Side-chain replacements in a minibinder against ribosomal protein uL18

The target was uL18, a protein of the large ribosomal subunit, from Pseudomonadota. Its binding site comprised several β-strands with adjoining loops and helices. All structures and binding effects described here were predicted by computation, and none was measured experimentally.

Target sequence: MLTNYERRKFRVRNHIEASNKGGRPRLVVSRSNKNIYAQLIDAKGKVLCSFSTLNFEDNKKANKKTNGTEKAKFVGQEFAKICLKNGVKEVVFDKGAYIYNGRVKALAEACREAGLQF

Starting minibinder, 73 residues: SIEDAAIARLVSLLRGGASFEELDRPFIILMRAGSEDVFAATIRNIKRHADVEDKKTQMVIQMFKYSLSKLQQ

In silico complex, binder last:
Amino acid sequence: MLTNYERRKFRVRNHIEASNKGGRPRLVVSRSNKNIYAQLIDAKGKVLCSFSTLNFEDNKKANKKTNGTEKAKFVGQEFAKICLKNGVKEVVFDKGAYIYNGRVKALAEACREAGLQF
Amino acid sequence: SIEDAAIARLVSLLRGGASFEELDRPFIILMRAGSEDVFAATIRNIKRHADVEDKKTQMVIQMFKYSLSKLQQ
Repeated sequence: MLTNYERRKFRVRNHIEASNKGGRPRLVVSRSNKNIYAQLIDAKGKVLCSFSTLNFEDNKKANKKTNGTEKAKFVGQEFAKICLKNGVKEVVFDKGAYIYNGRVKALAEACREAGLQF
Repeated sequence: SIEDAAIARLVSLLRGGASFEELDRPFIILMRAGSEDVFAATIRNIKRHADVEDKKTQMVIQMFKYSLSKLQQ
């Protein structure tokens, strides 16, 4: 059981770590043949938010987009809005081994246009 | 039901560390169901039976939570 001193110490430390953003959250991109996924992962490894072309399967307006690049752009726009609502503006872009073109590029550029910095 | 089977499949795949490619089909079935009850049941079953500390599992939970919140608006 934590003492009152230890509880206060943890609260102060947790606030400082959140404020300092020790490492910037990572924008991690993953793909399947038909879908693209974006995750925001903080320095502690926690997924803060995510969005995907699969979220369009329940949103008929977005599902009417014509091609994968346009869908990836919309994913970037929506993902960036979610990030900004969570107070995250500066991220590290992490496409892993993917080539920076096509759907990956469209998502990244849309995120930048929507206000994310990387 | 088709949705119950898809939930079970999705949970099994998450527990097994399946690729995003393998997740697509049960994911699509559940998203196309498009109901609060299905989305809530999916989230509940994932939280009960899969490793909620796994990053892929966390991603899937957040995607269903997003869709659920949109239906509730």

The starting design, which served as the first lead, met the target through helices 2 and 4. Helix 2 faced the target loop around Ser32 and Asn33 and extended to Leu54, while helix 4 followed the target segment from Val47 to Asn55. Each mutant was made from the current lead and compared with it, and only improvements were carried forward.

(1) With serine in place of Lys55, the binder was predicted to hold the target about equally tightly. The helix 4 lysine had rested against target Ile41 and Gly45 and hydrogen-bonded to the Gly45 backbone. Serine only grazed target Gln39, Ile41 and Val47, suggesting that the lysine's contacts had brought little net benefit.

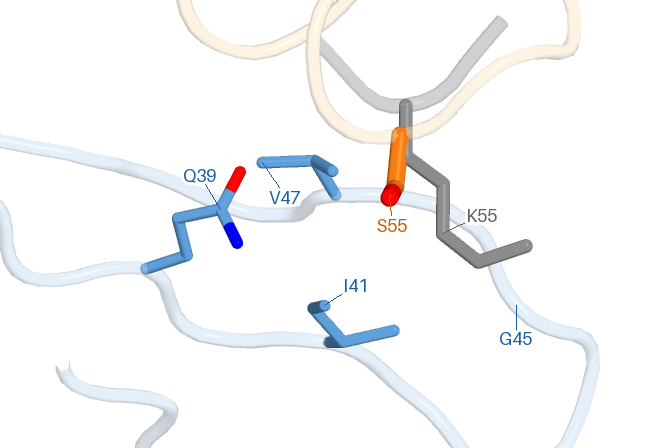
Serine (orange, new) in place of binder Lys55 (gray, old), with target Gln39, Ile41, Gly45 and Val47 (blue). In every panel, a dashed line is a polar contact in that particular model; some don't hold up in repeat predictions, and the text doesn't count them.

(2) The mutant with proline in place of Phe20 lost predicted affinity. The phenylalanine, in helix 2, had lain against target Ser30 and Tyr37, and the mutant could not be placed reliably on the target. Proline lacks an amide hydrogen and constrains the backbone, so it may have disturbed the helix besides removing this packing.

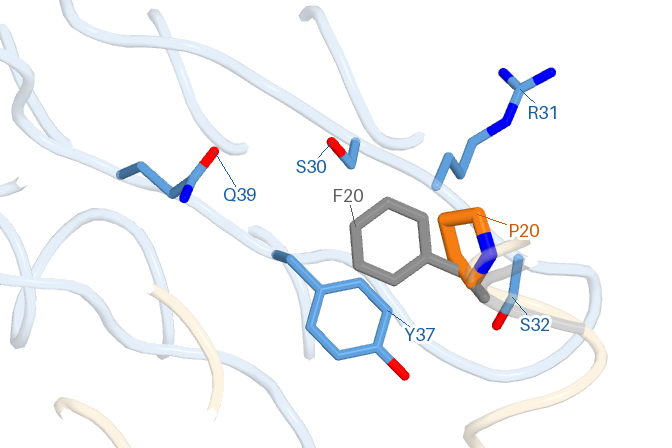
Proline in place of Phe20, near target Ser30, Ser32 and Tyr37.

(3) Threonine in place of Met59, with glutamine in place of Tyr66, was classed as affinity-reducing in the predictions. Met59 had contacted target Tyr37, Gln39 and Ser50, and Tyr66 had covered target Phe51 and Ile82. No dependable bound structure emerged. Loss of nonpolar surface from helix 4 was a plausible cause, although neither replacement was isolated.

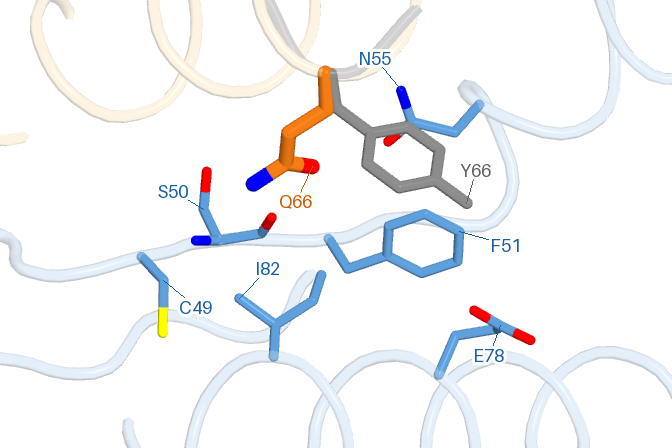
Glutamine in place of Tyr66, overlaid on the earlier pose, with target Phe51, Glu78 and Ile82.

(4) The mutant with lysine in place of Arg32 and arginine in place of Gln58 was modelled as a weaker binder. Arg32 had made no persistent contact, whereas Gln58 had touched target Val47 and hydrogen-bonded to its backbone. The mutant's placement was uncertain, leaving the cause unresolved.

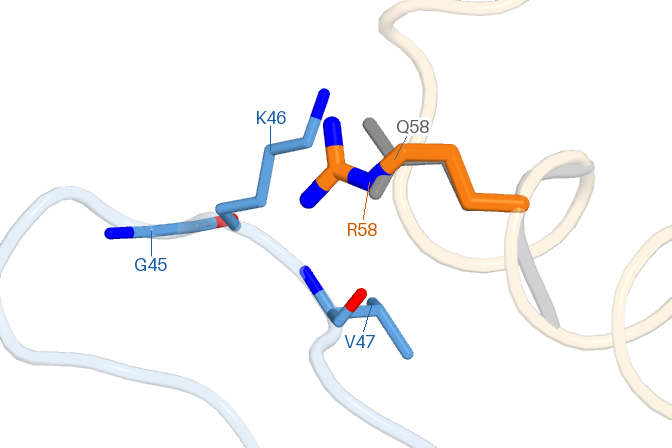
Arginine in place of Gln58, overlaid on the earlier pose, with target Gly45, Lys46 and Val47.

(5) With aspartate in place of Glu21 and arginine in place of Ile28, the target was expected to be held more tightly, and this mutant became the current lead. Asp21 stayed against target Ser32 and Asn33, keeping the hydrogen bond to the Asn33 backbone but losing that to its side chain. Arg28 met target Leu54, as isoleucine had, and binder Gln62 gained contact with target Leu48. The shorter acid may have suited the loop, but the gain belonged to the pair.

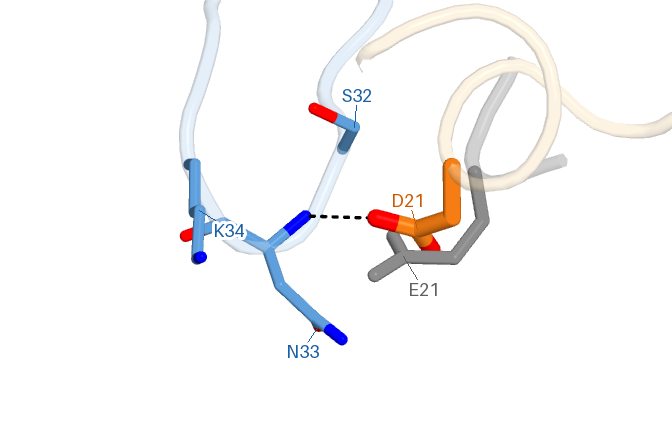
Aspartate in place of Glu21, beside target Ser32, Asn33 and Lys34.

(6) The mutant with glutamate in place of Arg28 roughly kept the predicted affinity of the current lead. It exchanged contact with target Leu54 for a salt bridge to target Lys34, which binder Asp24 also engaged. In helix 4, however, Gln62 left target Leu48 and Met63 left target Ser50. These gains and losses may have cancelled, and Arg28 was retained.

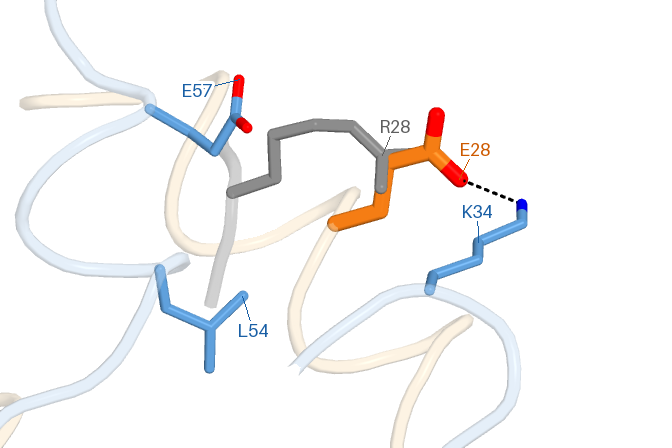
Glutamate in place of Arg28, with target Lys34, Leu54 and Glu57.

(7) Alanine in place of Gln62 was computed to be essentially affinity-neutral. Alanine still touched target Cys49 but no longer reached Leu48, and the backbones of binder Met59 and Met63 lost their hydrogen bonds to target Ser50. A long side chain appeared dispensable at this helix 4 position.

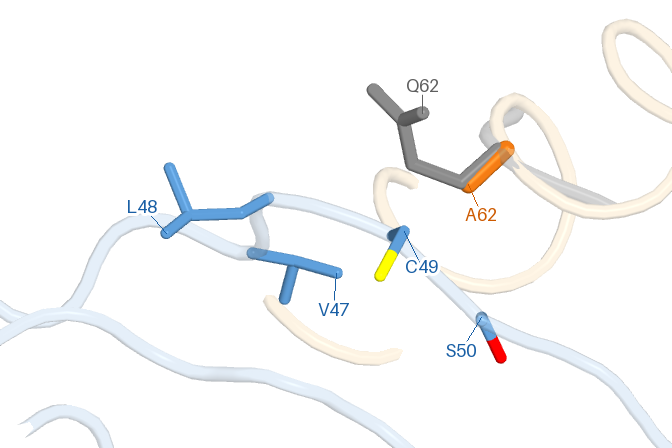
Alanine in place of Gln62, along target Val47 to Ser50.

(8) Glutamine in place of Lys55 gave a far stronger predicted binder, which became the current lead. Glutamine kept the contact with target Ile41 and gave up those with Gly45. In helix 2, Phe20 gained contact with target Ser32, and Asp21 hydrogen-bonded to the target Asn33 side chain. A neutral residue long enough to reach Ile41 may have preserved packing while avoiding a positive charge near target Arg13 and Arg26, whereas serine had only removed the charge.

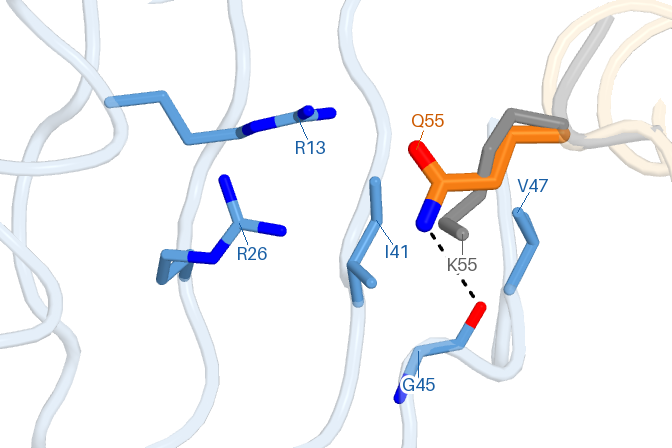
Glutamine in place of Lys55, with target Arg13, Arg26, Ile41 and Gly45.

(9) With alanine in place of Asp21, the target was predicted to be held far more weakly. Alanine lost the hydrogen bonds to the backbone and side chain of target Asn33 and scarcely reached Ser32. Binder Phe20, Met63 and Tyr66 also shed contacts, suggesting that the carboxylate had helped to seat the wider interface.

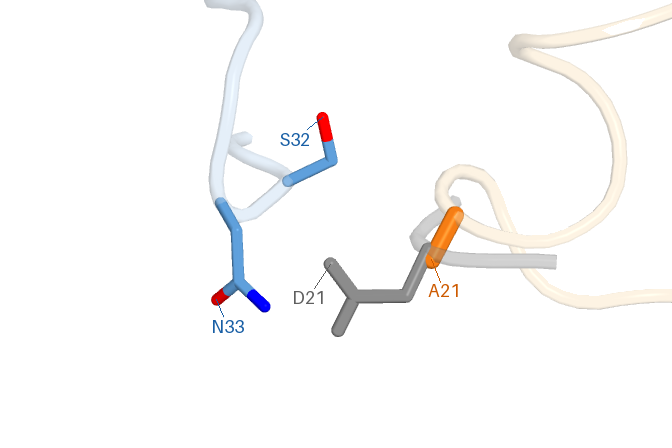
Alanine in place of Asp21, beside target Ser32 and Asn33.

(10) The mutant with valine in place of Phe27 and tyrosine in place of Met59 suffered a large loss of computed affinity. Phe27 had lain against target Tyr37 and Leu54, and Met59 against target Tyr37 and Gln39. No reliable complex was obtained. Shrinking one side chain and enlarging the other may have spoiled the fit around Tyr37.

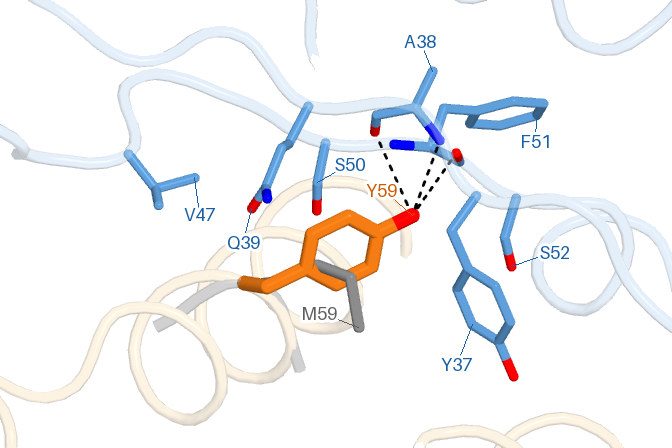
Tyrosine in place of Met59, with target Tyr37, Gln39 and Ser50.

(11) Lysine in place of Arg28 was classed as about neutral for predicted affinity. In the current lead, the arginine lay near the like charge of target Lys34. Lysine instead contacted target Glu57, while binder Met63 lost contact with target Leu54. As with glutamate, a seemingly better charge pairing brought no clear advantage.

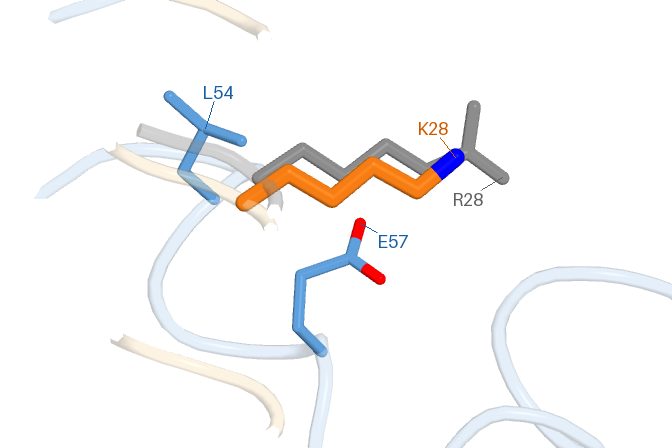
Lysine in place of Arg28, with target Leu54 and Glu57.

(12) Valine in place of Gln55 gave a far weaker modelled binder. Valine only brushed target Ile41, Gly45 and Val47. Binder Met59 and Met63 lost their backbone hydrogen bonds to target Ser50, and Met63 also left target Ser52. Being short, β-branched and less suited to a helix, valine may have unsettled helix 4 along the strand.

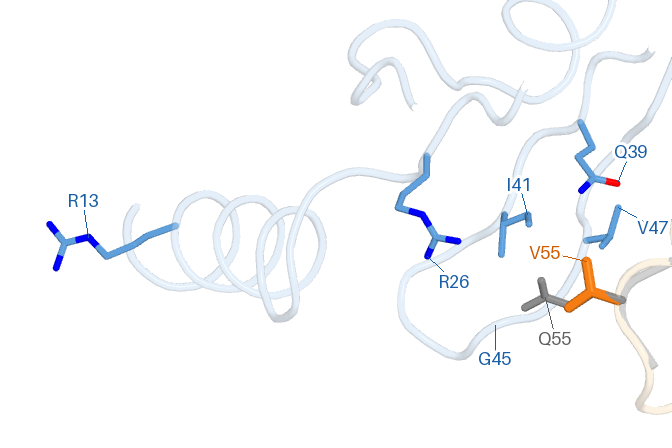
Valine in place of Gln55, near target Ile41, Gly45 and Val47.

(13) With proline in place of Arg32 and phenylalanine in place of Met63, the expected hold on the target was much weaker. Position 32 had no stable contact before or after. Phe63 kept most of the methionine's neighbours and added target Phe51, but hydrogen bonds from binder Asp24 to target Tyr37, and from the binder backbone to target Ser50, disappeared. Proline strain in helix 2, the rigid ring in helix 4, or both could have been responsible.

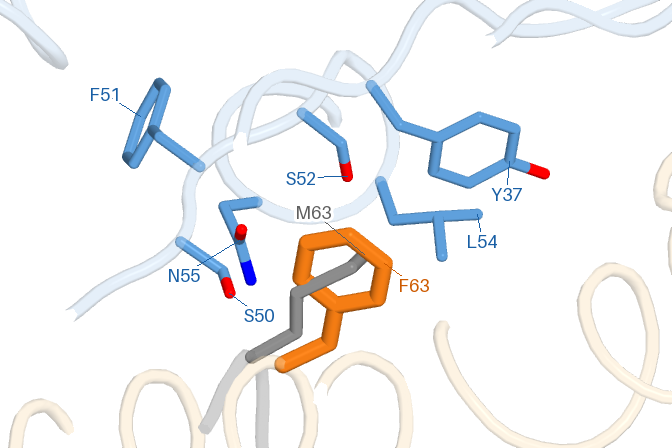
Phenylalanine in place of Met63, among target Tyr37, Ser50, Phe51 and Leu54.

(14) The mutant with tyrosine in place of both Met31 and Gln58 lost much of its predicted affinity. The tyrosines maintained contact with target Leu54 and Val47, respectively, but Tyr58 lacked the hydrogen bond to the Val47 backbone. Binder Asp24 and Met59 also lost hydrogen bonds to target Tyr37 and Ser50. The bulky rings may have shifted the binder, although their effects could not be separated.

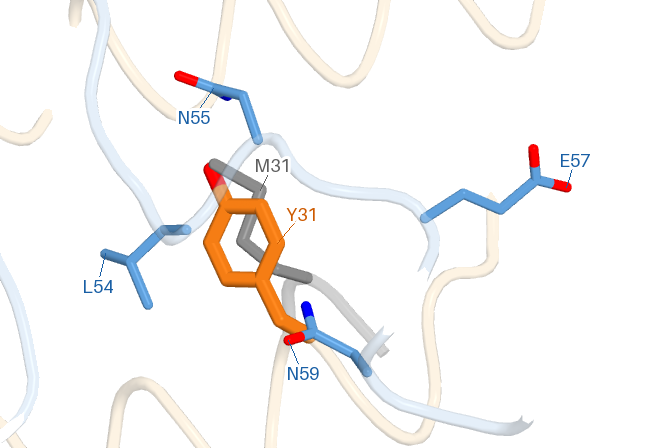
Tyrosine in place of Met31, with target Leu54, Asn55 and Glu57.

(15) Leucine in place of Phe20 was computed to be affinity-enhancing and was carried into the current lead. Leucine kept contact with target Tyr37 but not Ser30 or Ser32. Binder Gln62 gained contact with target Val47 and Leu48, while binder Asp24 lost hydrogen bonds to target Ser32 and Tyr37. A smaller, helix-favoring side chain may have fitted more easily, but the contacts alone did not explain the gain.

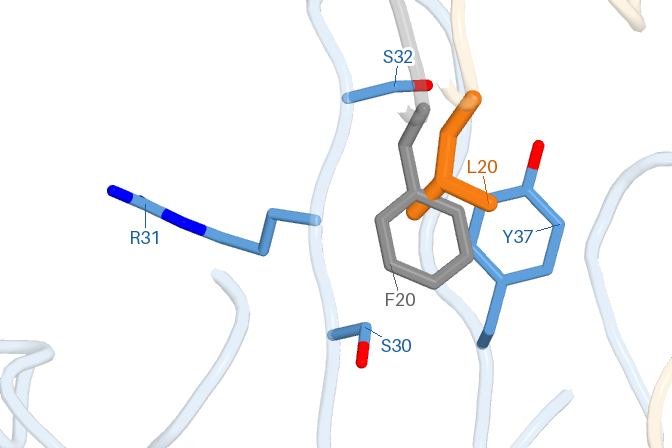
Leucine in place of Phe20, near target Ser30, Ser32 and Tyr37.

(16) Glutamine in place of Asp24, with valine in place of Arg28, gave a weaker predicted binder. Gln24 preserved the hydrogen bond to target Asn35 and touched target Leu54. Val28 lay against target Glu57 rather than near Lys34 and Leu54. Removing an acid near Lys34 or adding a β-branched residue to helix 2 might have been costly, but the contacts gave no clear answer.

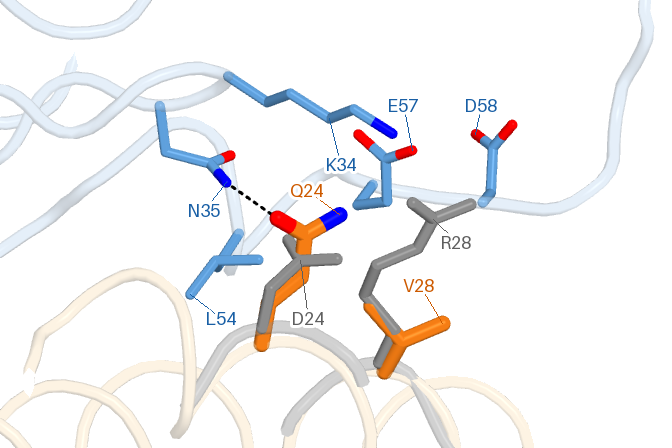
Glutamine in place of Asp24 and valine in place of Arg28, with target Lys34, Asn35, Leu54 and Glu57.

(17) With glutamate in place of Gln58, the target was predicted to be held more weakly. Glutamate retained both the packing against target Val47 and a hydrogen bond to its backbone, so lost contacts did not account for the result. Partly burying a charge against the strand may have cost more than burying a neutral amide.

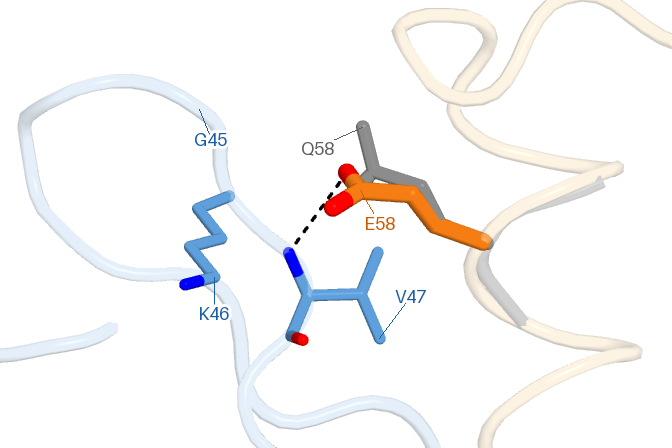
Glutamate in place of Gln58, beside target Gly45, Lys46 and Val47.

(18) The mutant with tyrosine in place of Asp21 showed a large drop in modelled affinity. The ring lay against target Asn33 but reproduced neither the aspartate's hydrogen bonds nor its contact with target Ser32. Together with the alanine mutant, this suggested that the loop needed a hydrogen-bonding partner of suitable geometry.

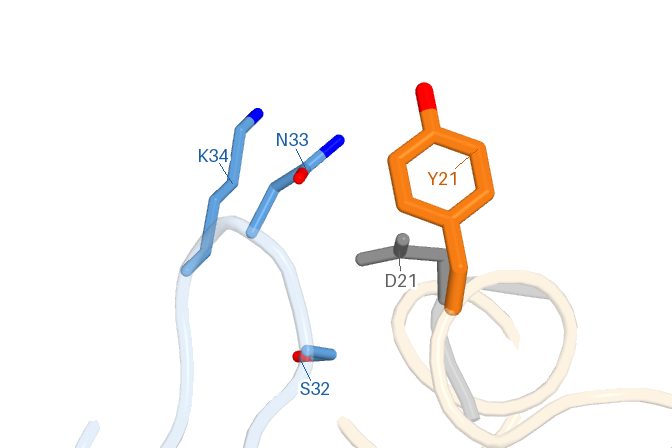
Tyrosine in place of Asp21, beside target Ser32, Asn33 and Lys34.

(19) Histidine in place of Arg32 was classed as roughly affinity-neutral in the predictions and was not retained. The arginine had lain near the positive charge of target Lys64, whereas histidine made only glancing contact with target Glu57. Any repulsion at this edge of the interface was probably minor.

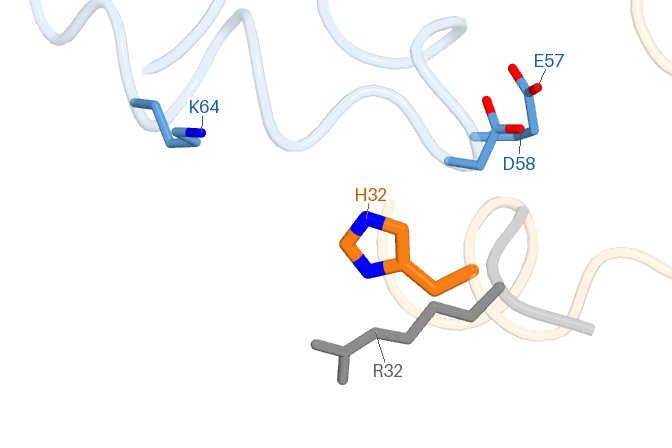
Histidine in place of Arg32, with target Glu57, Asp58 and Lys64.

The best design overall was mutant 15, which differed from the start by Leu20, Asp21, Arg28 and Gln55. It was predicted to bind far better than the starting design, and its interface was modelled with confidence.

Final sequence: SIEDAAIARLVSLLRGGASLDELDRPFRILMRAGSEDVFAATIRNIKRHADVEDQKTQMVIQMFKYSLSKLQQ

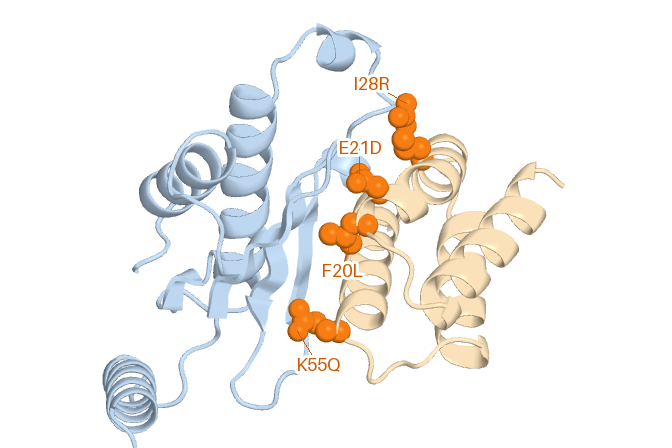
The final complex, with the target pale blue, the binder pale orange and the side chains that differ from the start as orange spheres.

On binder helix 2, the predictions favored a short hydrogen-bonding acid, Asp21, against the target Ser32–Asn33 loop, and a medium-sized hydrophobic residue, Leu20, against target Tyr37. On helix 4, they favored neutral amides, with Gln55 reaching target Ile41 and Gln58 bonding to the target Val47 backbone. Binder Phe27, Met59, Met63 and Tyr66 supplied nonpolar packing across target Tyr37, Phe51, Leu54 and Ile82, and binder Asp24 bonded to target Asn35. These residues appeared worth keeping, although each was replaced only in a double mutant. Binder positions 28, 32 and 62 tolerated the single replacements tried.

The predictions disfavored proline at binder position 20, alanine or tyrosine at 21, lysine or a short side chain at 55, and a negative charge at 58. Double mutants that put an aromatic ring at 58, 59 or 63 also fared poorly. Overall, predicted binding appeared to depend more on side chains of suitable length and polarity than on added bulk or an added salt bridge.